Side-chain substitutions in a nanobody against a cytidyltransferase-like protein

The nanobody covers a surface where a helix bearing both arginines and nonpolar side chains lies beside a largely hydrophobic strand edge and neighboring loops. The target is a cytidyltransferase-like domain-containing protein from unclassified Elusimicrobiota, possibly a single domain of it. All structures here are modeled, so every effect on binding is a prediction, not a measurement.

Target sequence: MRPRPLRRPRRTSALRRADLESKKPVTVFAAGCFNRIHPAHLRLLRQARVLGDVLVVVLSHDSHNRKPHSVASSLRKKRLEALGVADRVVVGDPHGFAATLRREKPDLLVLGYDQRLPDVETEQAVRAMGVTMVVMPWYPGKEDPRDARCD

Starting nanobody: QVQLQESGGGLVQAGGSLRLSCAVSGSTVSSLYMGWYRQAPGKQREFVASINPEGITFYRDSVKGRFTISRDNAKNTVYLQMNSLKPEDTAVYYCNAKRLRTGTYGGLYSYWGQGTQVTVSS

Folding the sequences together gives this model.
Amino acid sequence: MRPRPLRRPRRTSALRRADLESKKPVTVFAAGCFNRIHPAHLRLLRQARVLGDVLVVVLSHDSHNRKPHSVASSLRKKRLEALGVADRVVVGDPHGFAATLRREKPDLLVLGYDQRLPDVETEQAVRAMGVTMVVMPWYPGKEDPRDARCD
Amino acid sequence: QVQLQESGGGLVQAGGSLRLSCAVSGSTVSSLYMGWYRQAPGKQREFVASINPEGITFYRDSVKGRFTISRDNAKNTVYLQMNSLKPEDTAVYYCNAKRLRTGTYGGLYSYWGQGTQVTVSS
């Protein structure tokens, strides 16, 4: 029968800090080799960018880019930067994608319809960091996106 | 000047449903990249769902199959149907619109609503 006093927490200061942190841009990660860049890649990267506020394109390290006619990461980086579609272009860590994720700390990771996470360490890092995954569909009548793949 | 007004938030028990609405003025909704984002206290704002001008939809993995984004061009409105709600869905939900800047691939205009509170009780 008897009531007890209930204290209400103070909210004002915590809310102000949360509001400041909530204004951080949503960072989107898209990864690939991009030995050649064609209109389908630009459409994919533009769609990835609009899922958040900042697009970081991660290029495979040269040790992981073994296709015929592969292009050095430094040149691939310059070509992508010149298009202006991404806010940053970085080269992935040679030791693995999990290391790149820990370094760059994205909010979203965009995968092409046929991309997979490369290993269990990366899957664990995505879960532990709370990275949101979004898989791009295959668009009818589009160019084959396989040229962006590198794993 | 694109303006966004969310509505439809409220208190609901776990397993319940809500439909959020985002009324758009100052532009045609079908010309915009429309999306829903959410933020719980003390956490970073996170992507929930989006629909592009072509009508293609995208979802965060934890809401796929439970949430549906849609748009009604005649009403210039975007919806988020939220089914099978869980306590972890509790957040302020924000509508977002993005428009590509003419002549660029990377340039965006981005517009935010004021947010609507969704609270899911256990």
């Amino acid at each position: 029968m008897r009531p007890r006093p209930l204290r209400r927490p103070r909210r004002t200061s915590a809310l102000r800090r949360a509001d400041l942190e909530s204004k951080k841009p949503v960072t989107v990660f898209a990864a690939g080799c991009f030995n050649r860049i064609h209109p389908a890649h630009l459409r994919l990267l533009r769609q990835a960018r609009v899922l958040g506020d900042v697009l970081v394109v991660v290029l495979s390290h040269d040790s992981h880019n073994r296709k015929p006619h592969s292009v050095a990461s430094s040149l691939r980086k310059k070509r992508l930067e010149a298009l202006g579609v991404a806010d940053r272009v970085v080269v992935g860590d040679p030791h693995g994608f999990a290391a790149t994720l820990r370094r760059e700390k994205p909010d979203l990771l965009v995968l092409g319809y046929d991309q997979r996470l490369p290993d269990v360490e990366t899957e664990q890092a995505v879960r532990a960091m709370g990275v949101t995954m979004v898989v791009m569909p295959w668009y009818p009548g589009k160019e084959d996106p396989r040229d962006a793949r590198c794993d | 000047q694109v303006q966004l007004q969310e509505s439809g938030g409220g208190l609901v028990q776990a397993g319940g449903s809500l439909r959020l609405s985002c009324a758009v003025s100052g532009s045609t909704v079908s010309s915009l990249y429309m999306g829903w984002y959410r933020q719980a206290p003390g956490k970073q704002r996170e992507f929930v769902a989006s629909i592009n001008p072509e009508g293609i939809t995208f979802y965060r993995d934890s809401v796929k199959g439970r949430f549906t984004i849609s748009r009604d061009n005649a009403k210039n409105t975007v919806y988020l149907q939220m089914n099978s709600l869980k306590p972890e869905d509790t957040a302020v939900y924000y509508c977002n619109a993005k428009r590509l800047r003419t002549g660029t691939y990377g340039g965006l205009y981005s517009y935010w609503g004021q947010g609507t509170q969704v609270t899911v009780s256990s």

Numbering is sequential along each chain, without antibody-specific conventions. Substitutions are all in the binder, and target residues are identified as such. Each variant is compared with the parent sequence, the best design up to that point.

Initially, the binder's CDR3 lies along target R46, R49 and V50. In CDR2, F58 lies against target Q47, L51, V134, M136 and P137, while framework F47 meets target L51, L108 and V134.

Variant 1. With L100E/L108M, computed binding goes down. In CDR3, E100 replaces leucine packing against target R46 with a salt bridge, and M108 keeps contact with target V50 but not R49. The pose shifts, and two new hydrogen bonds appear while that between binder Q44 and target D107 disappears. An exposed salt bridge may not repay the lost packing.

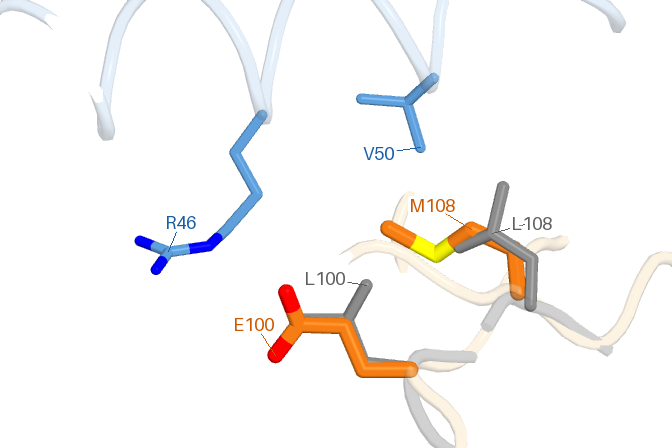
L100E/L108M near target R46 and V50, with the old binder laid onto the new pose; old side chains are gray, new ones orange and target residues blue. Dashes in these pictures mark polar contacts in a single prediction; the text goes by what most predictions agree on, which may be fewer bonds.

Variant 2. I56V/Y105I leaves predicted binding about the same, and the parent sequence stays. V56 in CDR2 still touches target Y139. I105 in CDR3 keeps target V85, loses L42 and adds a backbone hydrogen bond to R46, while binder R45 loses its salt bridge to target D53. These smaller nonpolar side chains appear tolerated.

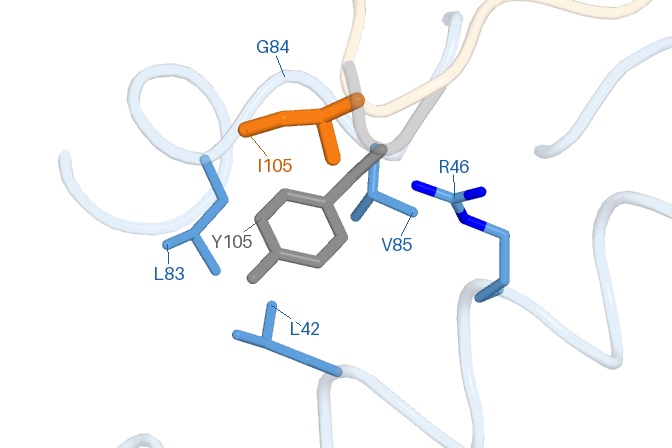
Y105I with target L42, R46, L83 and V85.

Variant 3. F58V/L100N is predicted to bind far more weakly. V58 reaches only target V134 and M136, leaving Q47, L51 and P137, and N100 trades packing on target R46 for a hydrogen bond to R49. The pose shifts, breaking polar links to target D53 and Q47. Reduced nonpolar coverage at both sites is a likely cause.

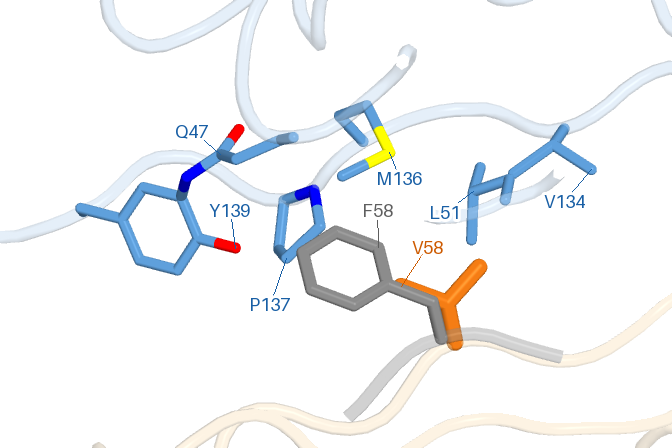
F58V with target Q47, L51, V134, M136 and P137.

Variant 4. F58N/G106L is expected to reduce affinity sharply, and no reliable complex emerges. Asparagine is a small, polar replacement for a ring on a hydrophobic patch. Leucine may also crowd the CDR3 turn where glycine's backbone bonds to target R49.

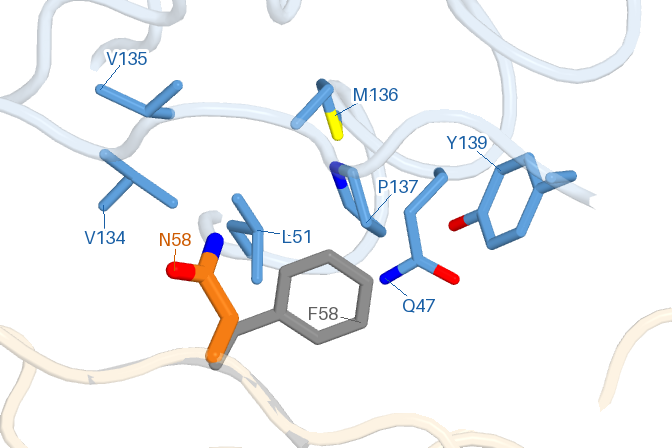
F58N laid onto the parent pose, near target L51, V134 and M136.

Variant 5. Y33K/S110R is a much poorer predicted binder, with no dependable pose. Y33 in CDR1 normally rests on target V50, whereas S110 only grazes target D53. Two added positive charges may be unwelcome near the arginine-bearing helix.

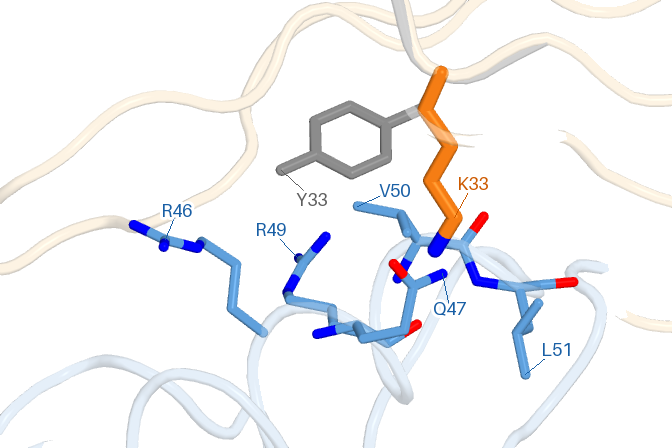
Y33K laid onto the parent pose, near target R46, R49 and V50.

Variant 6. Computed binding goes down steeply with S50K/F58L, and the binder's placement becomes uncertain. Lysine puts a long, charged chain where a CDR2 serine just brushes target L51. Leucine keeps position 58 nonpolar but lacks the ring's broad face. Either could be responsible.

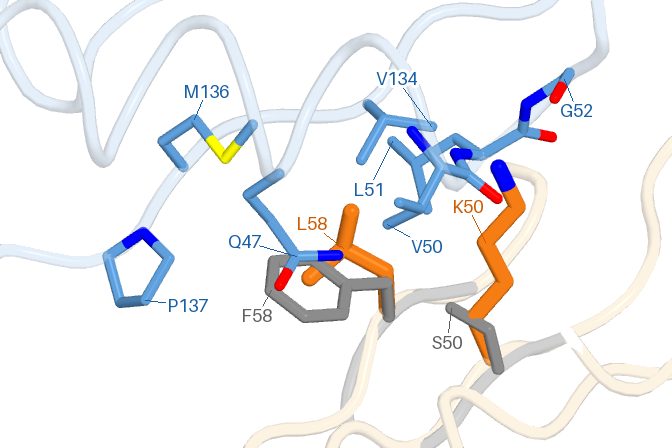
S50K/F58L laid onto the parent pose, near target L51, V134 and M136.

Variant 7. For F58M/K98Q, predicted binding is far weaker and no pose is well defined. Flexible methionine may fill the F58 site poorly. Glutamine shortens and neutralizes CDR3 residue K98, which both lies against target V50 and hydrogen-bonds to its backbone.

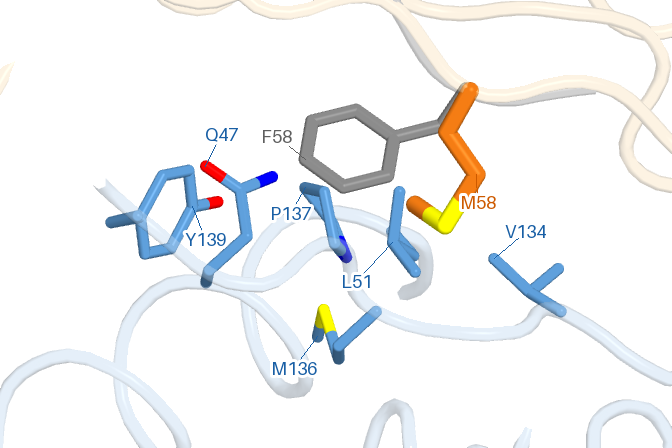
F58M laid onto the parent pose, near target L51, V134 and P137.

Variant 8. F58V/L108D is expected to reduce affinity greatly, and the model cannot place it with confidence. Besides removing the ring again, it puts a carboxylate where leucine lies against target R49 and V50, probably a poor match for the valine.

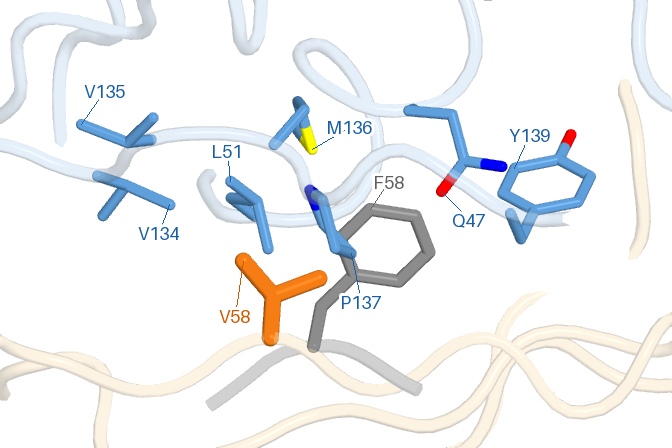
F58V with target L51, V134, M136 and P137.

Variant 9. N52L/Y105M is a far poorer predicted binder and has no trustworthy pose. Leucine cannot make the side-chain hydrogen bond that joins N52 in CDR2 to target Q47, and methionine replaces the ring against target L42 and V85. Since isoleucine at 105 is tolerated in variant 2, loss of that ring alone is an unconvincing explanation.

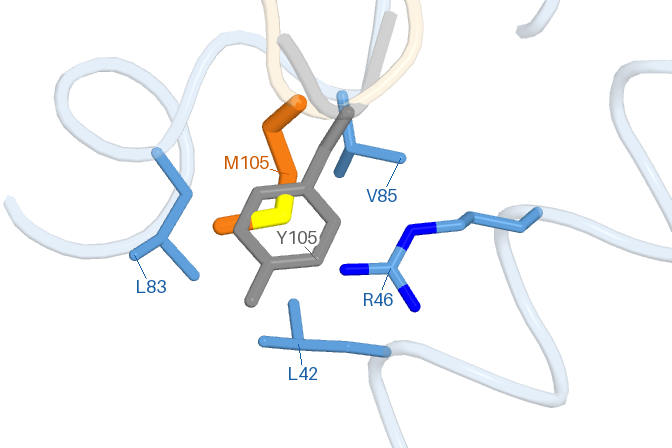
Y105M with target L42, R46, L83 and V85.

Variant 10. Y33S/Y109D is predicted to bind more tightly and becomes the parent sequence. S33 still touches target V50, and CDR3 position 109 has no persistent contact before or after. The pose shifts: binder L100 gains target V50, and the backbones of binder T104 and Y105 bond to target R46. Meanwhile, binder F47 leaves target V134, and N52 and F58 leave target Q47. The benefit may be indirect, through CDR3 placement or a more negative charge near the target's arginines.

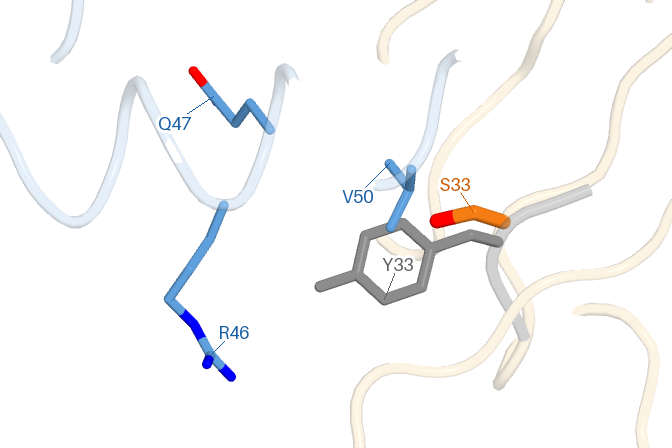
Y33S with target R46, Q47 and V50.

Variant 11. K98L/Y105V sends computed binding far down, leaving no credible pose. In the parent sequence, K98 lies against target V50 and G52, and Y105 covers target L42, L83 and V85. Leucine lacks lysine's reach and amino group, and valine may be too short to span the latter patch.

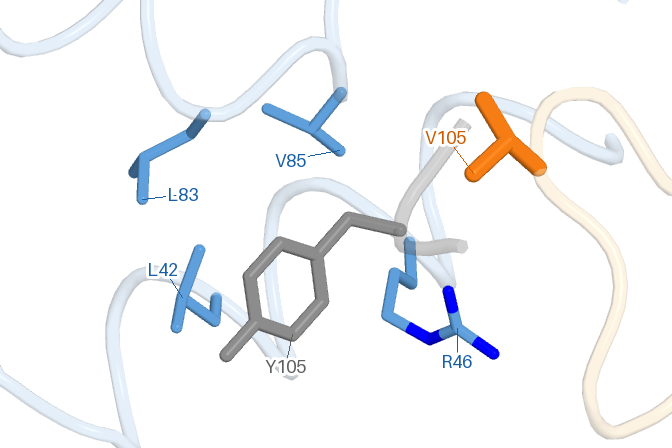
Y105V laid onto the parent pose, near target L42, L83 and V85.

Variant 12. K98L/G106R is predicted to bind much more weakly. The binder adopts a different pose, in which L98 has no lasting contact and R106, no longer bonded to target R49, merely grazes target R116. Losing two anchors on the helix, with possible repulsion from its arginines, could explain the move.

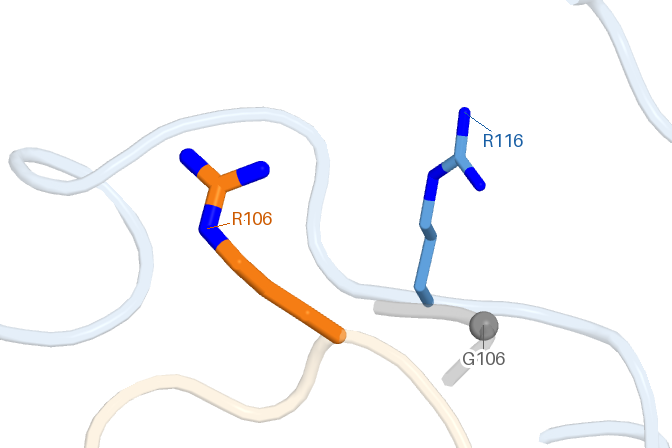
G106R near target R116, with the old binder laid onto the new pose.

Variant 13. S33Y/L100F is expected to enhance affinity and is carried forward as the parent sequence. The restored Y33 rests on target V50, and F100 lies against target R46 and V50, without leucine's contact to R49. Framework Y37 gains contacts with target V50 and L51, and Q44 bonds to the backbone of target K24, although CDR3 loses some packing on target V85 and R49. A flat ring plausibly suits the arginine and valine, but the two substitutions are not separated.

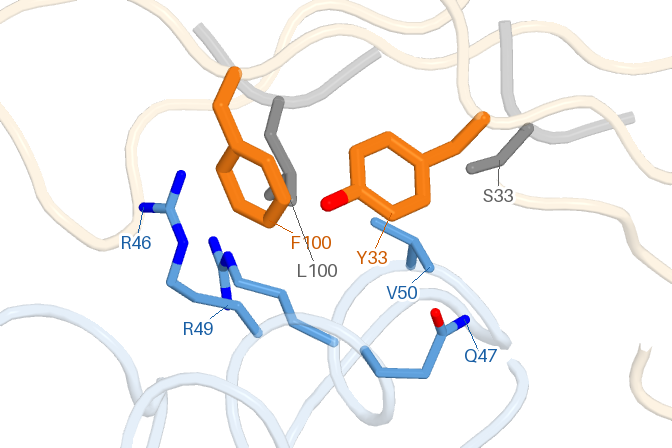
S33Y/L100F with target R46, Q47, R49 and V50.

Variant 14. Y105I/L108Y gives essentially unchanged computed binding, so the parent sequence is kept. I105 preserves the backbone bond to target R46 and packs against R46 and V85 instead of L42 and L83. Y108 touches target R49 instead of V50. The exchanged contacts appear roughly equivalent.

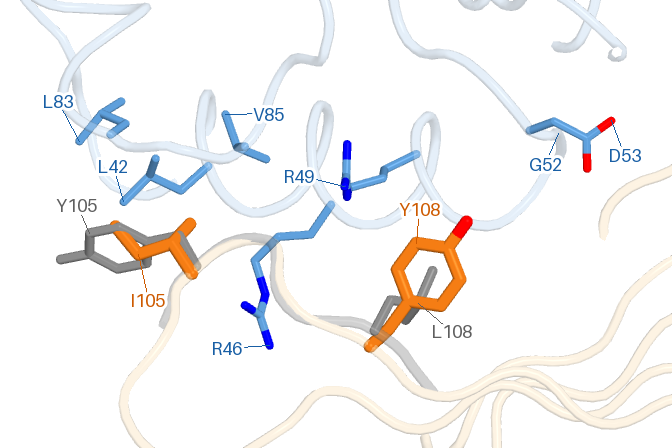
Y105I/L108Y with target L42, R46, R49, L83 and V85.

Variant 15. Y33R/Y59H is a much poorer predicted binder, with an unresolved pose. Y59 in CDR2 only skims target M133 and V134, so suspicion falls on the arginine beside target V50. This agrees with the lysine in variant 5, though neither is tested alone.

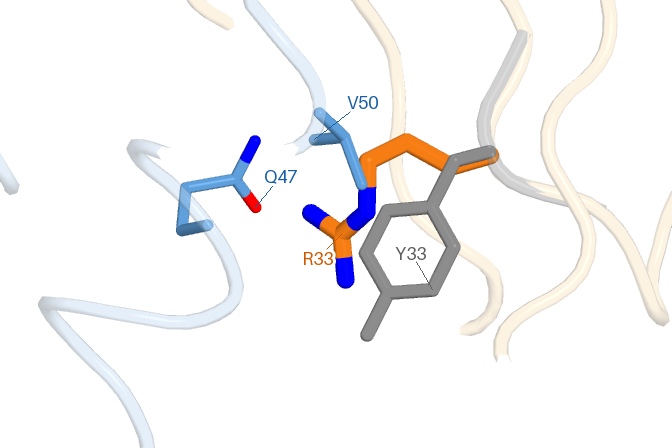
Y33R laid onto the parent pose, near target Q47 and V50.

Variant 16. N52D/G106T is expected to reduce affinity. D52 loses the hydrogen bond to target Q47, while T106 keeps the backbone bond to target R49 and adds contact with G84. CDR3 gains other packing, but framework Q44 loses its bonds to target K24, P25 and D107. The polar losses seem to outweigh the added contact.

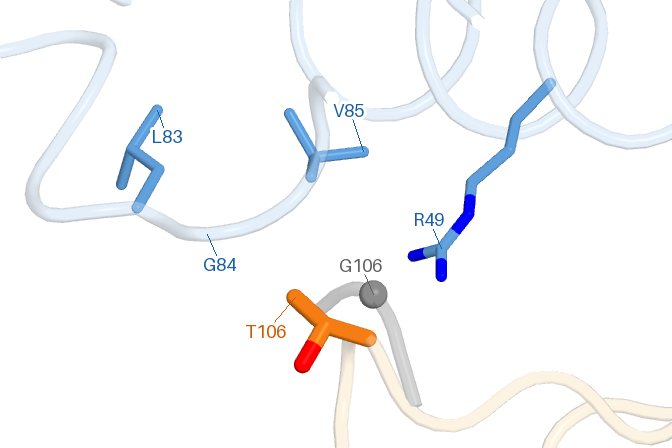
G106T with target R49, L83, G84 and V85.

Variant 17. With F58P/G106R, computed binding goes down markedly. P58 retains only target M136, and R106 touches target G84 but loses the bond to R49. Hydrogen bonds to target S22, Q47 and R46 also disappear. Extra CDR3 packing apparently cannot compensate for these losses and the uncovered hydrophobic patch.

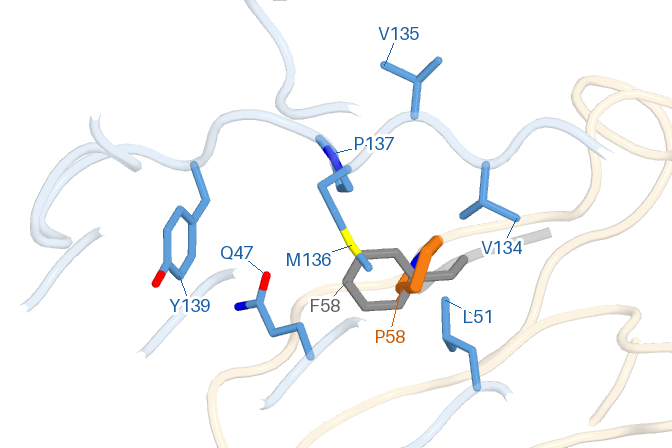
F58P with target Q47, V134, M136 and P137.

The best design is variant 13, a far better predicted binder than the start, with a confidently modeled interface. Because position 33 returns to tyrosine, its net change is L100F/Y109D.

Final nanobody: QVQLQESGGGLVQAGGSLRLSCAVSGSTVSSLYMGWYRQAPGKQREFVASINPEGITFYRDSVKGRFTISRDNAKNTVYLQMNSLKPEDTAVYYCNAKRFRTGTYGGLDSYWGQGTQVTVSS

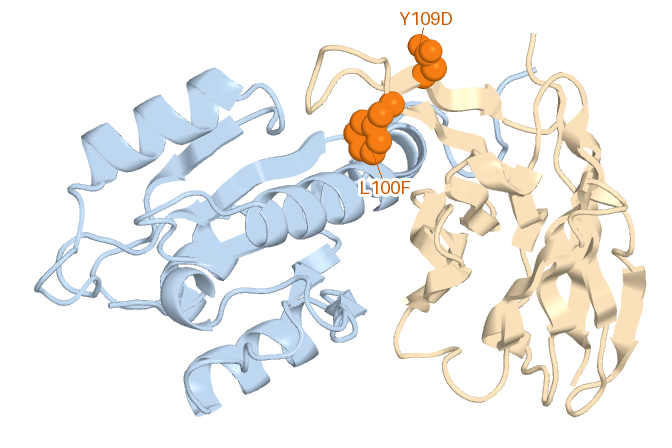
The final complex, with the target pale blue, the binder pale orange and side chains that differ from the start as orange spheres.

Every variant pairs two substitutions, so preferences at single positions are inferences. The predictions favor phenylalanine at binder position 58, over target V134, M136 and P137; every variant replacing it has far weaker computed binding. Framework F47 and Y37 extend this nonpolar coverage to target L51. Along the helix, they favor lysine at 98 to bond to the backbone of target V50, phenylalanine at 100 against target R46 and V50, and glycine at 106 beside target R49. Binder N52 and Q44 supply hydrogen bonds to target Q47 and D107, respectively, and aspartate at 109 accompanies the predicted gains without a direct contact.

There is some latitude: binder position 105 accepts tyrosine or isoleucine, 108 leucine or tyrosine, 56 isoleucine or valine, and 33 tyrosine or serine. The predictions disfavor a positive charge at 33, added bulk at 106, and exchanging the nonpolar packing at 58 or 100 for polar side chains, even when a salt bridge results.